# Designing a minibinder against a Pseudomonas HutD-family protein

The target was a HutD-family protein from an unclassified Pseudomonas, possibly a single domain of it.

Target sequence: MSIRRIDLANAKHMPWKNGAGSTAELAIAPPGASLEDFAWRISSARVGAHGSFSSFTGLDRSLAILSGAGLRLHTEDAAAFELTADSQPWEFRGEASVYAELVDGEVTDFNVISRRADWAHNLQSLDISANHSLAAAEQTTVLMIYCHAGGPLTCQFKGEQQLLTAGQGLLLDEADAKQAITLSTRMPSKVYLAHLQQRASY

Starting binder sequence: SDEDDLAENEAEWDNADSESDVKRFKKLLLFLVMREYRKQHKDATKKEEKKEAKEVEAELNAMSVEQLKSLFRLLAKLSKQREK

Predicted structure:
């Protein structure tokens, strides 16, 4: 599959047992994978209470804030800090002990998680006011482009044109990730890019 | 300044949660988006501006409250960057 669409409005939403939040799974690889065996996973959660993050041995994580006042994050190795919608995504190991406090009210976040033995990822946010060119990504196995706010965002590559309204995204395979990509937008857009890289085997 | 006025409005609209408040918020967003449009399209005619405003309004009406709030925050950030 060369192009796959993500749509938050159509995602499977899973309320948490404690009622304090919910998770929407936007993408998982391979399709139908469990938490025990996924290669990588992209999700958005509504977080309505303070709490510790689950521990995920052998996984690397990136966390961004989509909306709300943000989270104050407590880790073992550093001073507490605030992660907000204006912050770049925060990278951390799944084994880390993390306690999150709501700064003021409910937060919606964005998570990319990848299995360290076989995958790596980078998640970044972009503020696009008109046009933005993405260089060809020679080392990327899957490229995610997600329009969180603003738009509509037009993604042009290889003679293709894909339109994303707020809450929609694309997953591009390796062949398409190698193409030069132009992003253009009607309204200023808050966009998230994820580069997922499968590590070489011996 | 415009930065102070935008920041005050940002705090107010971050707490918007009724249908009446949402309609007022969308009108503010339309104004801010069109202000950005005019800065980037200084040669646009009045006809082109009216067409753009109609299309922007349609897009705003399709957004959730959360998405509207996120757009407002982005517009506020862009305004502060341009003022500095």
């Amino acid at each position: 599959m060369s192009i796959r669409r993500i749509d938050l409005a159509n995602a499977k939403h899973m309320p948490w047992k404690n009622g304090a939040g919910s998770t929407a799974e936007l993408a998982i690889a391979p399709p139908g994978a469990s938490l025990e065996d996924f290669a990588w996973r992209i999700s958005s959660a509504r977080v309505g209470a303070h709490g510790s993050f689950s521990s995920f041995t052998g996984l690397d994580r990136s966390l961004a804030i989509l909306s709300g006042a943000g989270l104050r994050l407590h880790t073992e190795d550093a001073a507490a800090f605030e992660l907000t919608a204006d912050s770049q995504p925060w990278e951390f190991r799944g084994e880390a002990s993390v306690y999150a406090e709501l700064v003021d009210g409910e937060v919606t976040d964005f998570n990319v998680i990848s299995r360290r033995a076989d995958w790596a990822h980078n998640l970044q946010s972009l503020d696009i006011s008109a046009n933005h060119s993405l260089a060809a990504a020679e080392q990327t196995t899957v490229l995610m482009i997600y329009c969180h706010a603003g738009g509509p965002l037009t993604c042009q590559f290889k003679g293709e044109q894909q339109l994303l309204t707020a809450g929609q995204g694309l997953l591009l395979d390796e062949a398409d990730a190698k193409q030069a990509i132009t992003l253009s937008t009607r309204m200023p857009s808050k966009v998230y890019l994820a580069h997922l890289q499968q590590r070489a085997s011996y | 300044s415009d930065e102070d006025d935008l920041a005050e409005n940002e705090a107010e609209w971050d707490n918007a949660d009724s249908e009446s408040d949402v309609k007022r918020f969308k009108k503010l967003l339309l104004f801010l988006v069109m202000r950005e449009y005019r800065k980037q399209h200084k040669d646009a005619t009045k006809k082109e501006e009216k067409k753009e405003a109609k299309e922007v309004e349609a897009e705003l009406n399709a957004m959730s409250v959360e998405q509207l709030k996120s757009l407002f925050r982005l517009l506020a950030k862009l305004s502060k960057q341009r003022e500095k």

All structures and binding effects described here were predicted by computation, and none was measured in an experiment.

## Binder helices 4 and 5 and their target partners

The first variant combined E66D, L71A and L75Y. Binder E66 had formed a salt bridge with target R46 and hydrogen bonds with S67 and T108. Binder L71 had grazed target A149, G150, M187 and P188, while L75 rested on that proline. Predicted binding was reduced. D66 still reached target S67 but lost R46 and T108, whereas A71 remained marginal and Y75 stayed on the proline. The shorter acid was a plausible cause.

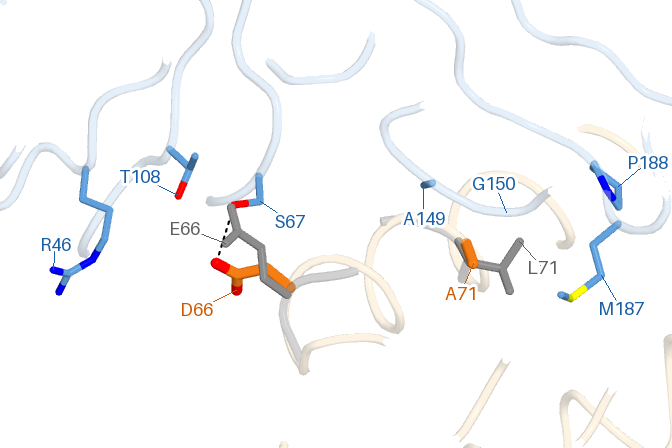
E66D and L71A near target R46, S67, T108 and M187, with old side chains in gray, new ones in orange and target residues in blue. In every panel, a dashed line is a polar contact in that particular model; the text follows the consensus of the predictions, so the two can differ.

E59K and S70V came next, again on the starting design. Binder E59 had lain against target P152 and M187, and S70 had hydrogen-bonded to target H148 and the L66 backbone. The modelled interaction got much weaker. K59 kept the same neighbors, while V70 met target A149 and K190. Losing the serine's hydrogen bonds may have hurt, as may bringing a positive charge near target R186.

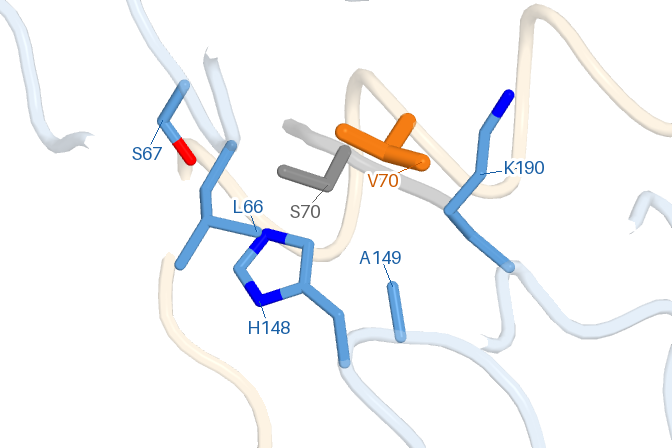
S70V among target L66, H148, A149 and K190.

E52F and Q67L replaced a glutamate salt-bridged to target R186 and a glutamine hydrogen-bonded to the target A166 backbone. Predicted affinity decreased sharply. Both new side chains touched the same partners but could not make those polar bonds, suggesting that packing alone was a poor substitute.

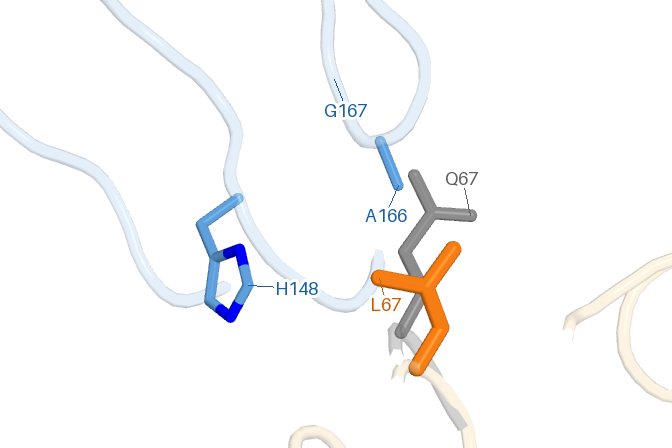
Q67L beside target H148, A166 and G167.

V33A shortened a helix 3 residue that touched target M187, and its companion E66R reversed the charge facing target R46. This variant was far inferior by the score. A33 hardly reached the methionine, and R66 sat close to the target arginine. Charge repulsion and lost packing probably both contributed.

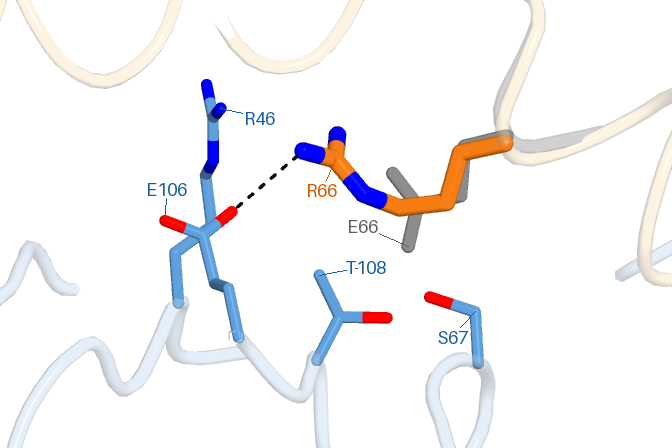
E66R near target R46, S67, E106 and T108.

M63R, L74Y and L78Y were tried together. Binder M63, in the loop between helices 4 and 5, had touched target G150 and M187. L74 had covered target D127, P188, S189 and K190, and L78 had shared the proline. The modelled interaction got weaker. R63 hydrogen-bonded to the target backbone at G150 and G151, Y74 bonded to target D127 and S189, and Y78 stayed on the proline. However, binder V56 and E59 left target M187, and binder E66 lost its salt bridge, which may have outweighed the gains.

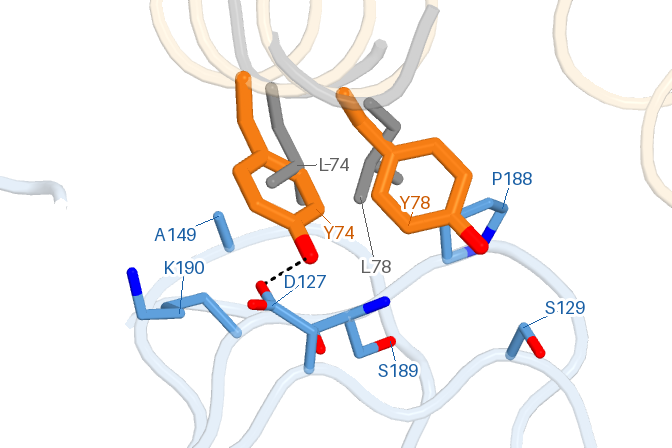
L74Y and L78Y near target D127, P188, S189 and K190, with the old binder laid onto the new pose.

Another variant paired R73E with L74A. Binder R73 had only brushed target G68, A85 and D86, whereas L74 had lain across target D127 and P188 to K190. Predicted binding was greatly reduced, and the binder could not be placed reliably. Lost bulk at position 74 and an acid near target D86 were possible causes, but there were no dependable contacts to check.

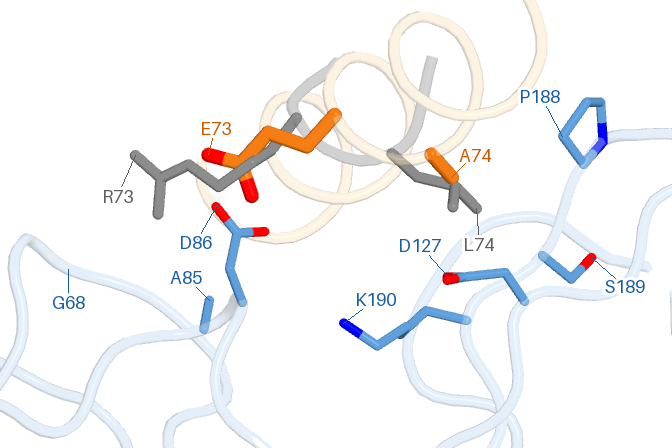
L74A and R73E with target D86, D127, P188 and K190.

E59D and Q67F altered the glutamate beside target P152 and M187 and the glutamine bonded to target A166. Predicted affinity decreased steeply, again without a trustworthy bound arrangement. Phenylalanine cannot supply the glutamine's hydrogen bond, though that explanation remained a guess.

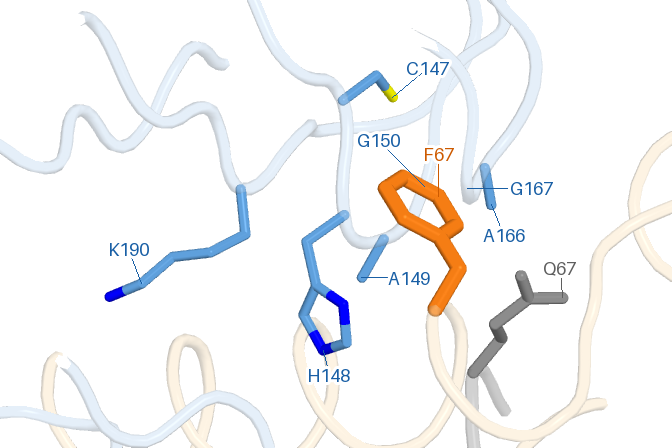
Q67F near target H148, A149, A166 and G167, with the variant laid onto the earlier design's pose.

The next combination was E59Q, E66W and L75I, at positions that had contacted the target's P152 and M187, its R46 patch and its P188, respectively. By the score, it was far inferior to the starting design. Q59 kept its neighbors, but I75 nearly lost the proline, and W66 lay against target A166 and G167. Giving up the polar bonds of binder E66 was a likely cost.

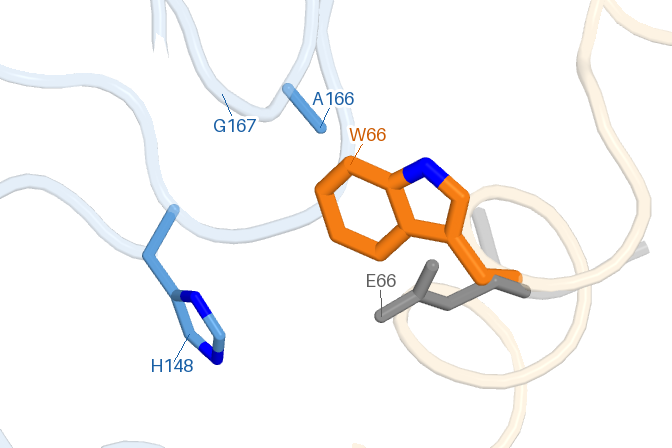
E66W beside target H148, A166 and G167, with the old binder laid onto the new pose.

## Around the target's R186 to K190 segment

E59L and K80R changed the glutamate on target P152 and M187 and a lysine with no lasting target contact. Predicted binding was improved, and this variant became the running best. L59 nestled against target P152, R186 and M187, while R80 just reached target D86. Binder E36 and L71 also settled onto target P188 and M187, respectively. Leucine probably suited the nonpolar proline and methionine better than an acid had, although neither substitution was tested alone.

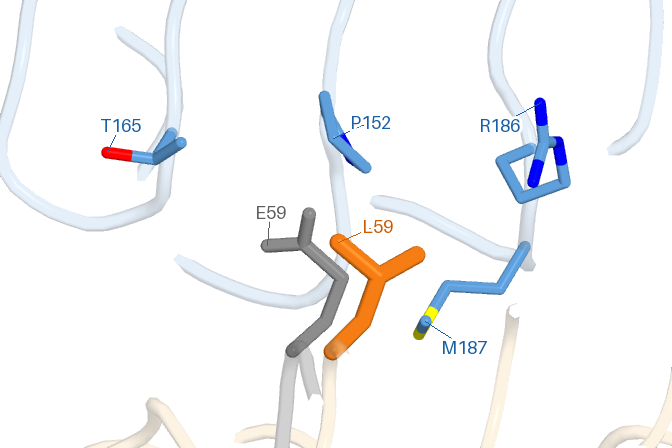
E59L among target P152, T165, R186 and M187.

Onto that design went E66W, Q67W and L74H. The old residues had provided the salt bridge to target R46, the backbone bond to A166 and the packing around P188. The modelled interaction became far weaker. W66 found no stable partner, and W67 touched target L8, A166 and G167 without a hydrogen bond. H74 kept the leucine's contacts and added target A149 and a bond to the S189 backbone. The polar bonds lost to the tryptophans seemed the likelier problem.

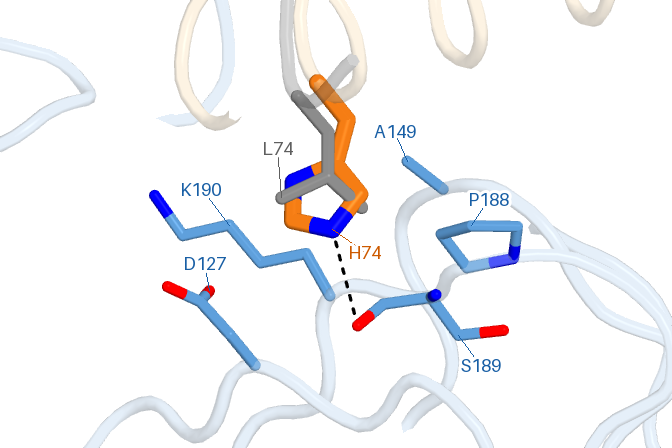
L74H against target D127, A149, P188, S189 and K190.

L59D and L71M replaced two leucines on target M187, the first of which also touched P152 and R186. A large decrease in predicted affinity followed. Yet D59 gained a salt bridge with target R186, and M71 touched target G150 and M187, so the contacts did not explain the result. Stripping water from an aspartate beside nonpolar residues may have cost more than the bridge returned.

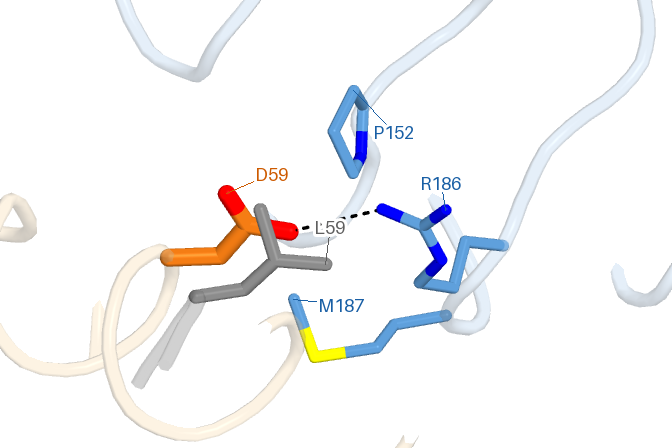
L59D beside target P152, R186 and M187.

V56I, L74H and K77S were then combined. Binder V56 had skimmed target M187, L74 had covered the patch around target P188, and K77 had paired with target D127 while lying near the like-charged K190. Predicted affinity increased, and all three substitutions joined the running best. I56 reached target R186, H74 again added target A149 and the S189 backbone bond, and S77 hydrogen-bonded to target D86. Added packing, new hydrogen bonds and relief of repulsion could each have helped. The histidine's earlier showing with the tryptophans illustrated how hard it is to judge one substitution within a group.

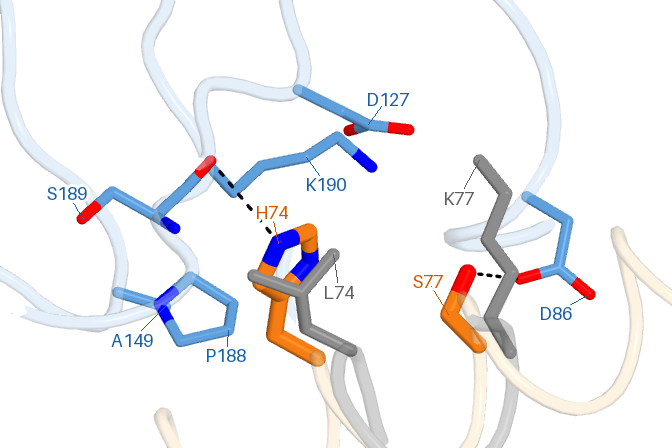
L74H and K77S near target D86, D127, S189 and K190.

## The target's P188 loop and H148 to G150 stretch

On the updated design, V33I, E36P and L75R changed one residue touching target M187 and two touching P188. The variant was inferior by the score. I33 contacted both target residues, but P36 made no steady contact and R75 only grazed the target proline. Thinner packing there was a likely cause, and the new proline may also have distorted binder helix 3.

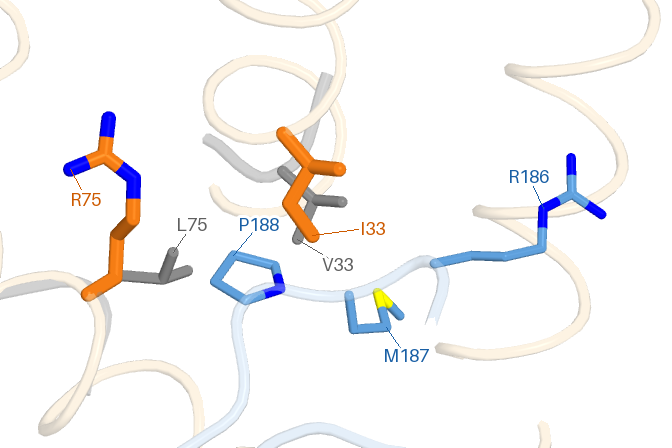
V33I and L75R around target R186, M187 and P188.

E3L and S70N involved a helix 1 residue with no regular target partner and a serine that now rested on target A149. Predicted binding was essentially unchanged, so neither was kept. L3 stayed out of the interface, and N70 touched target H148 instead. Position 70 apparently tolerated another small polar residue.

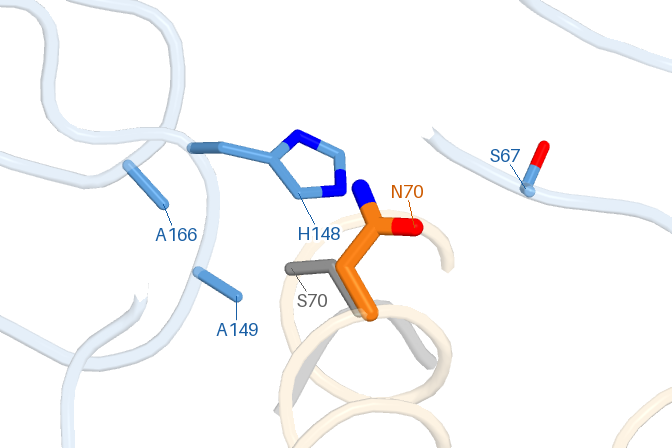
S70N near target S67, H148, A149 and A166.

M63Y, L71Y and R73L were made together. Binder M63 and L71 had only lightly touched the surface around target G150 and M187, and R73 had leaned on target S67. The modelled interaction got substantially weaker. Both tyrosines packed against target G150 and M187, Y63 added backbone hydrogen bonds, and L73 kept the arginine's partner. Meanwhile, binder S70 lost target A149 and binder H74 lost target P188, hinting that the bulky rings had displaced helix 5.

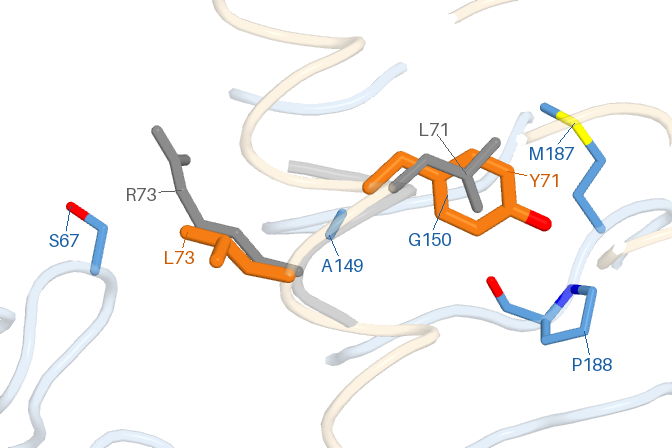
L71Y and R73L with target S67, G150, M187 and P188.

## The whole interface

The best design carried V56I, E59L, L74H, K77S and K80R, and was far superior to the start by the score, with a confidently predicted interface.

Final binder sequence: SDEDDLAENEAEWDNADSESDVKRFKKLLLFLVMREYRKQHKDATKKEEKKEAKEIEALLNAMSVEQLKSLFRHLASLSRQREK

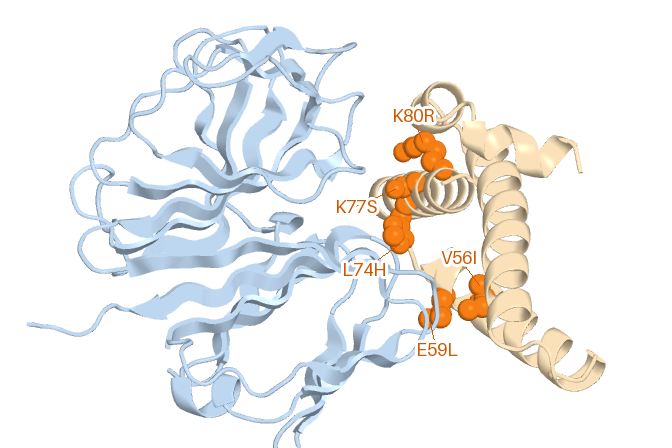
The final complex, with the target in pale blue, the binder in pale orange and side chains that differ from the start as orange spheres.

The predictions favored aliphatic side chains around target P152 and R186 to P188, supplied by binder V33, I56, L59, L60 and L75, with binder E52 and E55 pairing with the target arginine. Along helix 5 they favored well-placed polar groups: Q67 for target T165 and the A166 backbone, H74 for the target S189 backbone, and S77 and R80 for target D86. A small polar residue suited binder position 70. Glutamate remained the preferred choice at 66, although its salt bridge was not among the final contacts.

Because substitutions always came in groups, individual lessons remained inferences. The predictions disfavored variants with a charge at binder position 59, hydrophobic replacements for Q67, alanine at 74, proline at 36, or aromatic rings at 63 and 71. Extra contacts alone did not ensure stronger predicted binding, particularly when existing ones were lost in exchange.